Researcher: The target is a thioredoxin-like fold domain-containing protein from the Asgard group: MSPGENTRTEKILYLVTQPGCVNCPAAKAVVEEAFEDTDIPVETINLQEMDDDLEFRLLEEQVFIASTPSIIVDNGGDLKLLYSGEVPTVDGIRRELGVA

The starting binder is an antibody Fv: VH: QVQLVQSGAEVKKPGASVKVSCKASGYTSPADLAHWVRQAPGQGLEWMGYILIATGITKYHQNFKDRVTMTRDTSISTAYMELSRLRSDDTAVYYCARSKGKKDLAGILQYWGQGTTVTVSS VL: DIVMSQSPSSLSASVGDRVTITCKSSQSHGEGSNFNLSLAWYQQKPGKSPKLLIYWISTRASGVPDRFSGSGSGTDFTLTISSLQPEDFATYYCQQMDPPITFGQGTKLEIK

Backbone model:
Amino acid sequence: MSPGENTRTEKILYLVTQPGCVNCPAAKAVVEEAFEDTDIPVETINLQEMDDDLEFRLLEEQVFIASTPSIIVDNGGDLKLLYSGEVPTVDGIRRELGVA
Amino acid sequence: QVQLVQSGAEVKKPGASVKVSCKASGYTSPADLAHWVRQAPGQGLEWMGYILIATGITKYHQNFKDRVTMTRDTSISTAYMELSRLRSDDTAVYYCARSKGKKDLAGILQYWGQGTTVTVSS
Amino acid sequence: DIVMSQSPSSLSASVGDRVTITCKSSQSHGEGSNFNLSLAWYQQKPGKSPKLLIYWISTRASGVPDRFSGSGSGTDFTLTISSLQPEDFATYYCQQMDPPITFGQGTKLEIK
């Protein structure tokens, strides 16, 4: 009746970056700090080298990348853009992913 | 190179529907998006929505979502836009445009059809 | 919807002039030198469909002359024509790419 316990192992976080992105190093540091003690995988992806499968999944989920850094959660196949062109706080992104 | 060829001009009465076609030729991909943009006489460009060619998934601008239907027939490389319950302020040139199905190019309208004039008058 | 406000609505200039057209977004599209991806510019000549000039703020589309350049960040973007030519008579539109896609109202450029 209550399907789907939401566990950290069901989520993947994508940090989308590109060469010359001024805010991307800061975004990477935040994501690393926010999730280093969790089981949530974090993948840093160069926008120019994204694999075709993820590319198409973003389009199917109607997620356009209009800026970097972009932070996307993959929750069991459902892609959601959390942050576009900004660096979140550690606490803010932890709340978005439900990390206690 | 991609070429987009649209159906011919239409004259309609208020309350009718119009269906405009856009046939693509050249180097295309099922991952491409077909967008529809209109331009009223002497006015700017107004985006109406898109269809993802591979899946038929659509996104419509809020102003049109209860009157517009976008479809495609992949067997003949043709996208369609149908606008119902026409009124005089729907008089415009209707363009199809095509973007690549890449996350950072999907909103960039690289190829354009020649336009289809739709006139709505009593 | 994100409103794109172009300025000026029209202008007249002479061959050889440097022309700058501005576009202001009602919402920020990123800051600094992040290679913001959100903005394109189109040229439309009378009776013709629009033509892509610039995408990703500053990248020229294939076949677009070097005299066209784009720049900007945040809410403020510009299209510059460094040395105006007679064939540049047209209306120019900026466009932000996040759905719902919106265009500026257009800038009509007339050659004296």

How does it sit?

Modeller: The structures, and the effect of each sequence change, are inferred from computer predictions rather than measured. H: and L: mark the binder's heavy and light chains, each numbered sequentially; target residues have no prefix.

H:L33, H:Y50, H:A106 and L:P99 gather around F64 in a target loop. Beside it, H:K103 forms a backbone hydrogen bond with I65, as L:L37 and L:S38 do with A66. H:K103 also makes a salt bridge with E55, while CDR-H2 lies against the helical residues F56 and E60. This design is our reference, the best so far, on which candidates are built.

Researcher: Would L:N34D with L:D98Y bind more weakly than the reference, or more strongly?

Modeller: More weakly, by prediction. L:N34 hydrogen-bonds to the backbone of N23, and L:D98 only grazes A66. Aspartate lacks asparagine's hydrogen-bond donor, which may matter, but the candidate has no reliable pose from which to read new contacts.

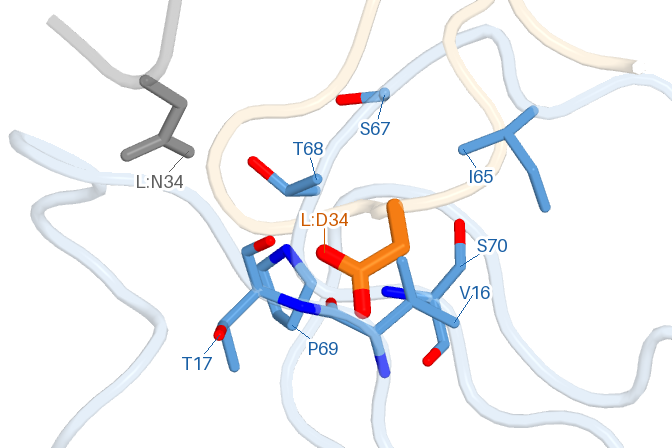
L:N34D overlaid on the reference pose near target S67, T68 and P69, with the old side chain gray, the new one orange and target residues blue. The close-ups each come from a single predicted structure, whose polar contacts are dashed; the text goes by what most predictions agree on, which may be fewer bonds.

Researcher: True or false: H:I57V, L:F35V and L:S38T would cost some binding.

Modeller: True, predicted binding is lost. H:I57 rests on E60, L:F35 brushes Q18, and L:S38 pairs with A66. The valines offer less surface and branched threonine might disturb the backbone pairing, though their placement is uncertain.

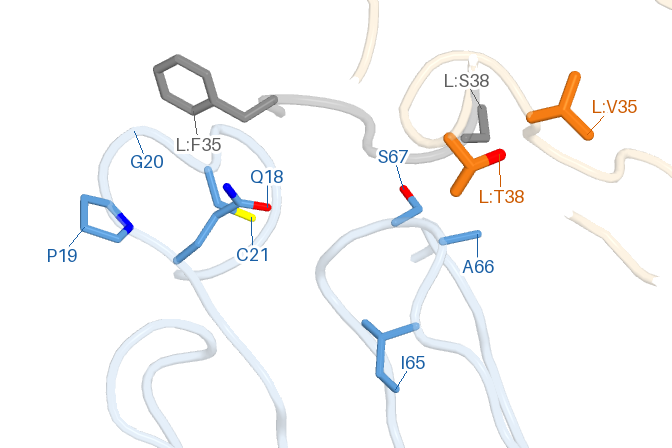
L:F35V and L:S38T overlaid on the reference pose, with target Q18 and A66.

Researcher: Does binding rise after H:L52K, H:T55Q and H:T58V?

Modeller: No, it is predicted to fall. H:L52 meets E60, H:T55 meets F56, and the H:T58 backbone bonds to Q62. Lysine could in principle pair with E60, but no dependable pose supports that.

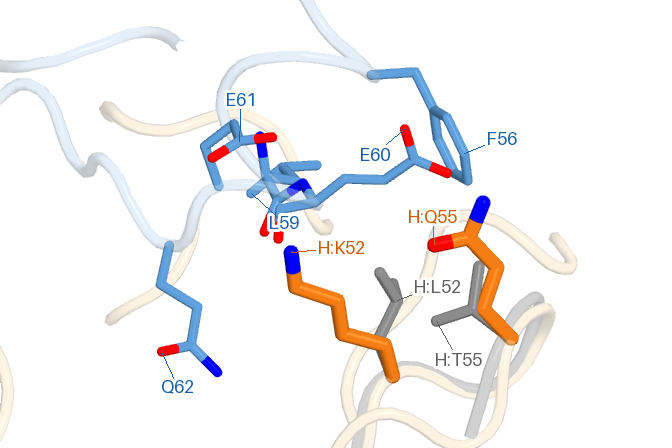
H:L52K and H:T55Q overlaid on the reference pose, with target F56 and E60.

Researcher: Suppose H:Y50R, H:D104N and L:F35I go in. What happens to binding?

Modeller: Modelled binding decreases, with no clear pose. Asparagine removes the negative charge of H:D104, which lies against L47 near the like-charged E55, and L:F35 has little contact to lose. Replacing the H:Y50 ring with a charge beside F64 may outweigh any relief.

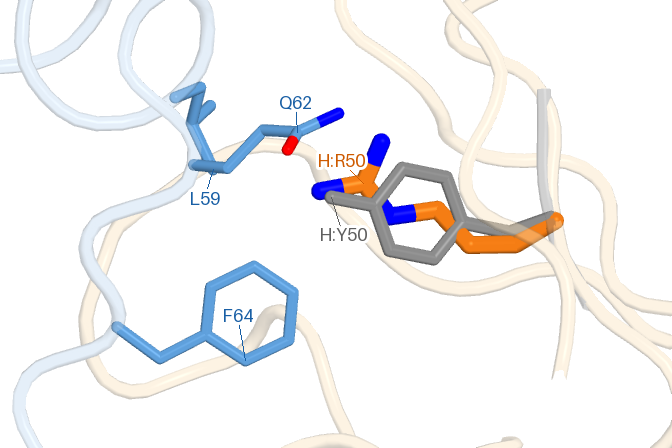
H:Y50R overlaid on the reference pose, with target Q62 and F64.

Researcher: Pick the word for H:T55G with L:E31Y: stronger or weaker?

Modeller: Weaker, as computed. Glycine removes the side chain resting on F56, while tyrosine adds bulk where L:E31 hardly reaches N23. Lost packing is a plausible cause, but the new contacts are unresolved.

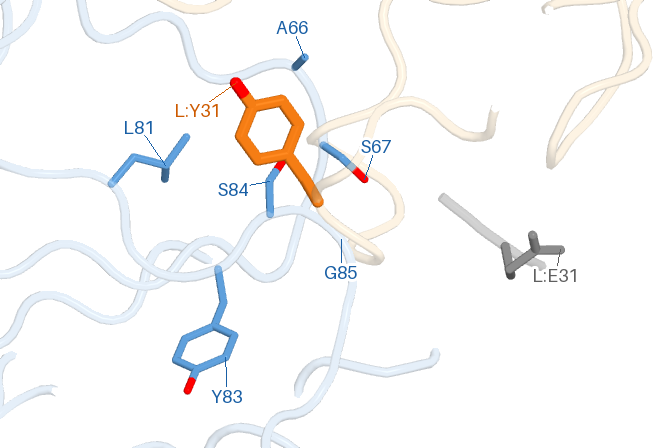
L:E31Y overlaid on the reference pose, with target Y83, S84 and G85.

Researcher: Would H:G101R, L:H29N and L:E31Q weaken binding or strengthen it?

Modeller: Weaken it, the prediction says. The original contacts are all faint: H:G101 with E55 and L59, L:H29 with S67, and L:E31 with N23. They don't explain the result, and the candidate cannot be placed reliably.

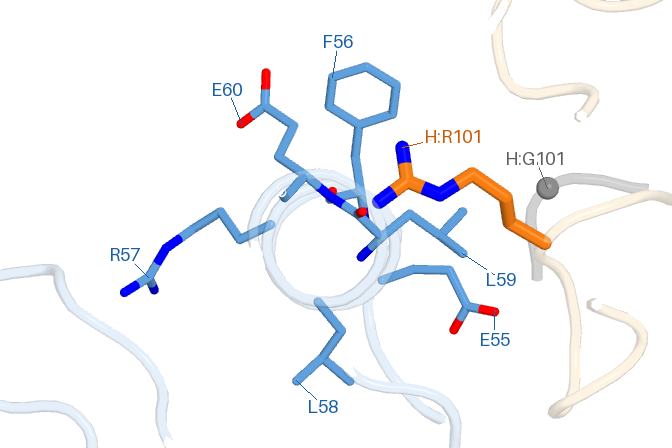
H:G101R overlaid on the reference pose, with target E55 and L59.

Researcher: True or false: H:T58Q, L:G30K and L:S38V would reduce binding.

Modeller: True, a loss is expected. H:T58 and L:S38 bond through their backbones to Q62 and A66, and L:G30 skims S67 and G85. New side chains can affect such bonds by reshaping a loop, though without a trustworthy pose that is conjecture.

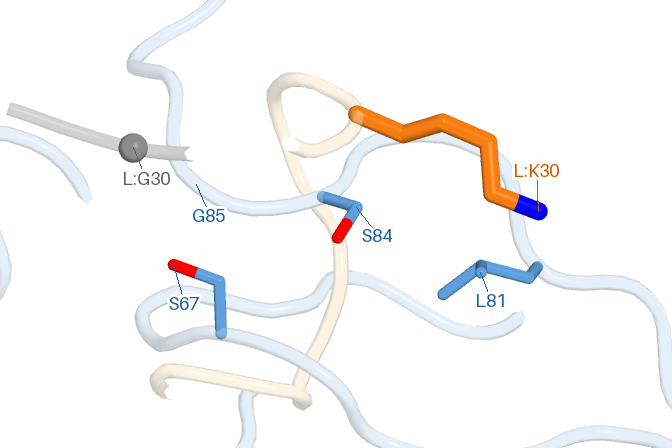
L:G30K overlaid on the reference pose, with target S67 and G85.

Researcher: Determine whether binding rises after H:K102R and L:N34D.

Modeller: No, computed binding falls, and the pose is uncertain. Arginine keeps the positive charge of H:K102 against E55, whereas aspartate again removes the amide that bonds to N23. Both L:N34D candidates fare worse, but neither isolates that mutation.

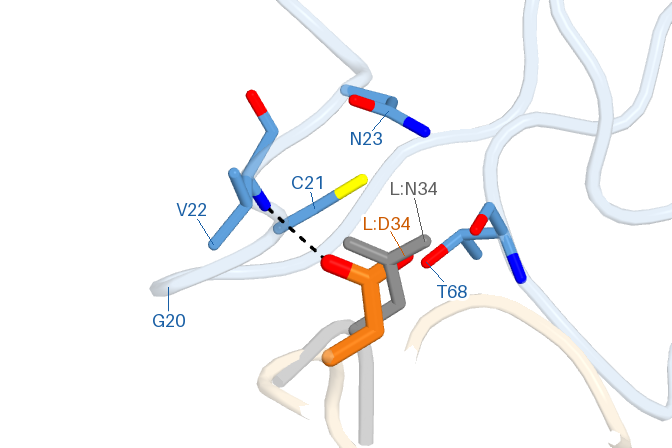
L:N34D with target C21, V22 and N23.

Researcher: What happens to binding with H:L52Y, H:G107N and L:S33K?

Modeller: It decreases in the prediction. All three enlarge their residues: H:L52 against E60, H:G107 at the edge of F64, and L:S33 just reaching V22. Crowding is possible, but no settled arrangement shows it.

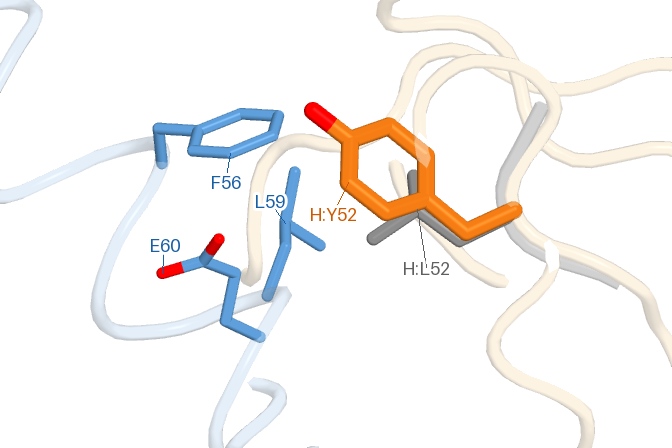
H:L52Y overlaid on the reference pose, with target F56, L59 and E60.

Researcher: Stronger or weaker for H:L33F, H:D104R and H:A106W?

Modeller: Weaker, as modelled. H:L33 and H:A106 both touch F64, where two added aromatics may not fit. Arginine also reverses the charge of H:D104 near E55, but the pose is too doubtful to establish a salt bridge.

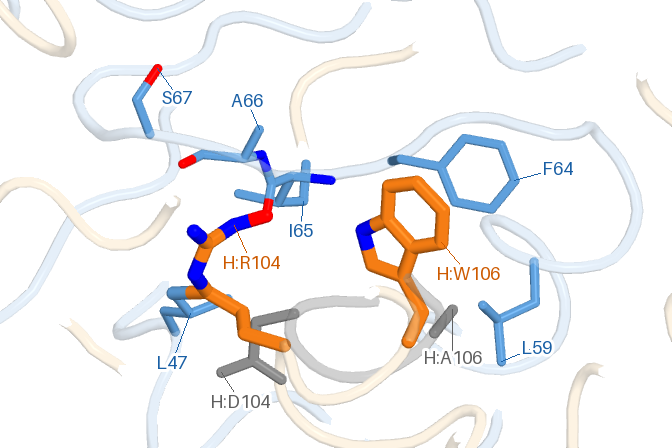
H:D104R and H:A106W with target L47, F64 and I65.

Researcher: Would L:S38Y with L:P99L bind less tightly than the reference, or more?

Modeller: Less tightly, by prediction. A large ring replaces the serine paired with A66, and flexible leucine replaces the rigid proline against F64. Either could upset the fit to this target loop; where they end up is unclear.

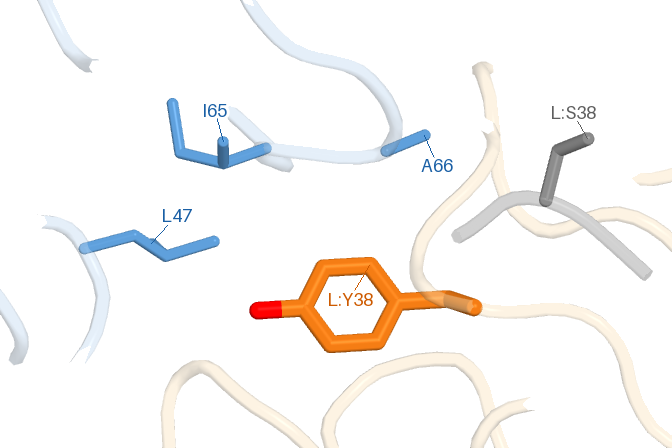
L:S38Y with target L47, I65 and A66.

Researcher: True or false: H:L33K, H:D104G and L:E31I would sacrifice binding.

Modeller: True, predicted binding drops, and no convincing pose emerges. Lysine brings charge to the hydrophobic contact between H:L33 and F64, while glycine removes the side chain against L47. Either seems a likelier cause than altering the marginal contact of L:E31 with N23.

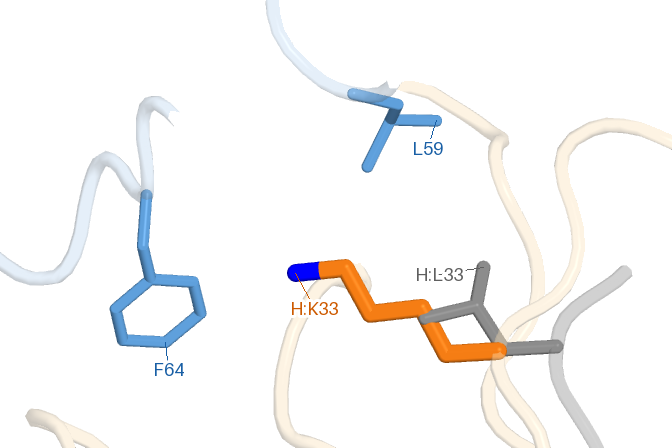
H:L33K with target L59 and F64.

Researcher: Does binding rise with H:L52K and H:I57T?

Modeller: No, it is expected to fall. Both original side chains lie against E60, and their replacements cannot be located with confidence. Every candidate replacing H:L52 fares worse, so this patch may prefer aliphatic packing despite its charge, although other mutations always come along.

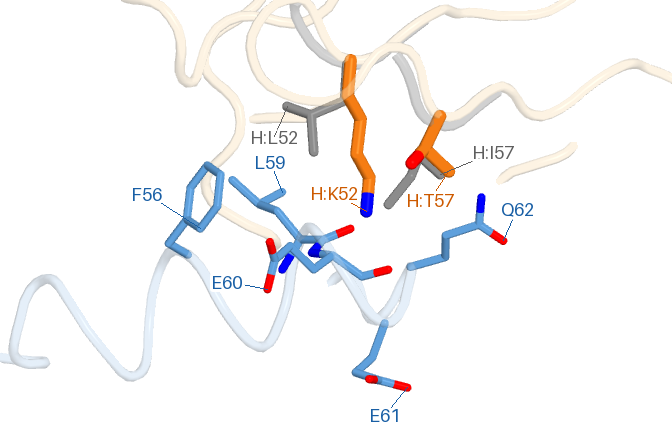
H:L52K and H:I57T overlaid on the reference pose, with target E60 and Q62.

Researcher: Suppose the mutations are H:G101Q, L:F35D and L:D98L. What does binding do?

Modeller: Computed binding decreases. These positions only brush the target, at E55 and L59, Q18, and A66 respectively, and the new pose is unreliable, so contacts explain little. Both candidates replacing H:G101 lose, perhaps because CDR-H3 needs glycine's flexibility there.

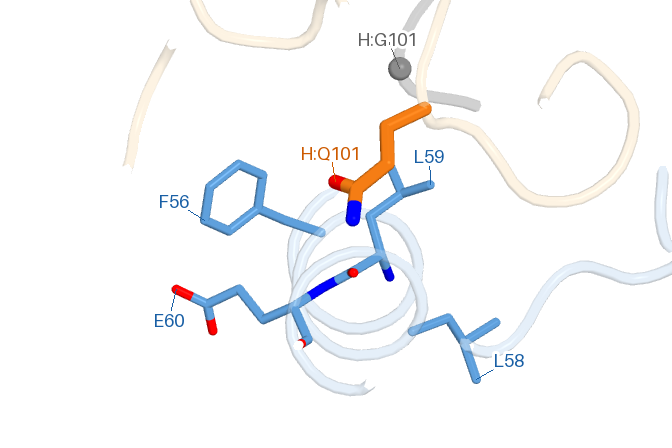
H:G101Q overlaid on the reference pose, with target F56 and L59.

Researcher: Pick the word for L:N36L, L:L37N and L:P99F: stronger or weaker?

Modeller: Weaker, by prediction, so the starting design remains the reference. Leucine cannot keep the L:N36 hydrogen bond to S67, asparagine is polar where L:L37 nestles against L47, I65 and A66, and phenylalanine adds bulk beside F64. Any could contribute, and the new geometry is undetermined.

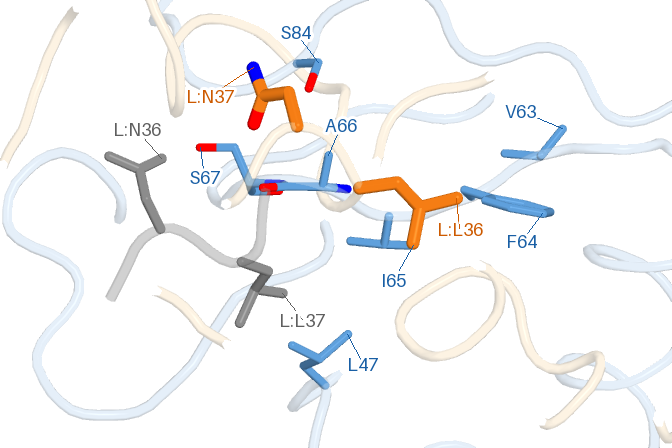
L:L37N and L:N36L overlaid on the reference pose, with target I65, A66 and S67.

Researcher: Would H:K103P, L:N36I and L:D98Y bind more weakly than the reference, or more strongly?

Modeller: Far more strongly, the prediction says, and this candidate becomes the reference. H:P103 gives up lysine's contacts with L47 and M50 and its polar bonds to E55. It still lies against E55, L58 and I65 and keeps the backbone bond with I65, while neighbouring H:K102 takes over the E55 salt bridge. Proline may hold the loop in a suitable shape.

L:I36 loses the hydrogen bond to S67 and only skims A66 and S67. L:Y98 rests on A66, which aspartate scarcely reaches, and hydrogen-bonds to S84, a good match for a ring tipped with a hydroxyl. No mutation earns the credit alone, and L:D98Y also appears in the losing pair with L:N34D.

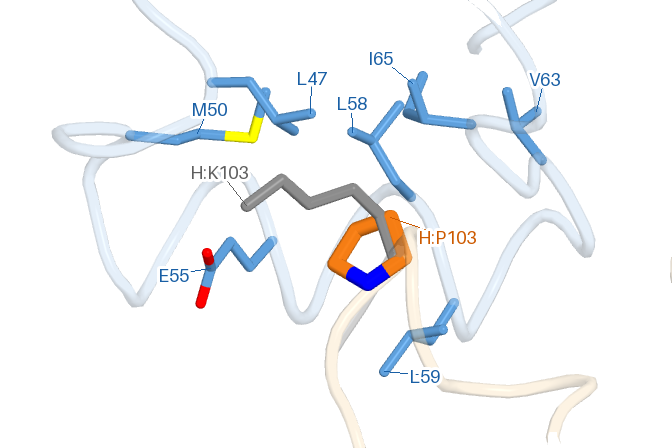
H:K103P with target E55, L58 and I65.

Researcher: True or false: adding H:D104S and L:G30R would cost some binding.

Modeller: False; predicted binding improves, and both are kept. H:S104 touches L47 just as aspartate does, while L:R30 trades glycine's faint contact with G85 for no consistent partner. The pose shifts, however. H:Y50 gains a hydrogen bond to Q62, H:K102 settles against E55, and H:P103 reaches L59. In exchange, H:K59 leaves Q62, L:M97 leaves F64, and L:S38 loses its backbone pairing with A66. The benefit may come from this rearrangement, since the mutated residues' own contacts don't explain it.

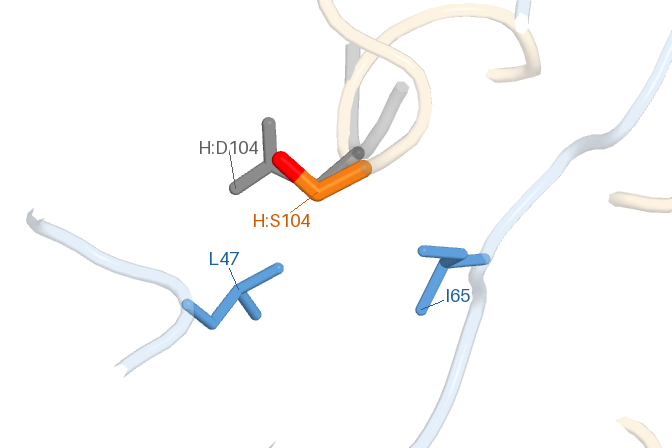
H:D104S with target L47 and I65.

Researcher: Which design is best overall?

Modeller: The one carrying H:K103P, H:D104S, L:G30R, L:N36I and L:D98Y. Its interface is confidently modelled, and it is predicted to bind far better than the start. Its sequence is: VH: QVQLVQSGAEVKKPGASVKVSCKASGYTSPADLAHWVRQAPGQGLEWMGYILIATGITKYHQNFKDRVTMTRDTSISTAYMELSRLRSDDTAVYYCARSKGKPSLAGILQYWGQGTTVTVSS VL: DIVMSQSPSSLSASVGDRVTITCKSSQSHREGSNFILSLAWYQQKPGKSPKLLIYWISTRASGVPDRFSGSGSGTDFTLTISSLQPEDFATYYCQQMYPPITFGQGTKLEIK

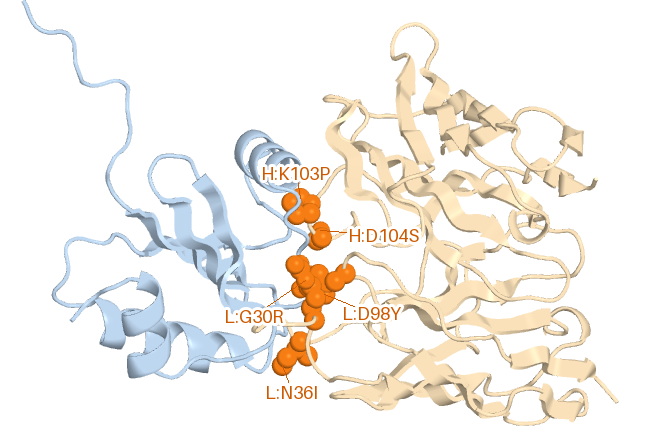
The whole final complex, with the target pale blue, the binder pale orange and side chains that differ from the start as orange spheres.

Researcher: What does this target want from a binder?

Modeller: The predictions favor an uncharged, largely hydrophobic cradle for F64, built from H:L33, H:Y50, H:A106, L:Y98 and L:P99. The two tyrosines also supply hydrogen bonds to Q62 and S84. Along the helix, they favor small residues against F56 (H:A31, H:A54 and H:T55), aliphatic H:L52 and H:I57 against E60, and a positive H:K102 for E55. Compact H:P103 contacts L58 and L59 and bonds to the I65 backbone, with small, neutral H:S104 beside L47.

In the favored pose, the light chain also engages the target strand from L81 to S84. Aromatic L:F35 lies along it, L:N34 and L:I36 pair with the S84 backbone, and L:H29 hydrogen-bonds to nearby E86. Small, polar L:S38 bonds to the A66 backbone, and the broad ring of L:W56 covers L47 and I65 through T68.

The predictions argue against charge or extra bulk at H:L33, H:Y50, H:A106 and L:P99, against replacing H:L52 or H:G101, against enlarging L:S38, and against aspartate at L:N34. Those cautions are tentative, because each comes from mutations made in combination.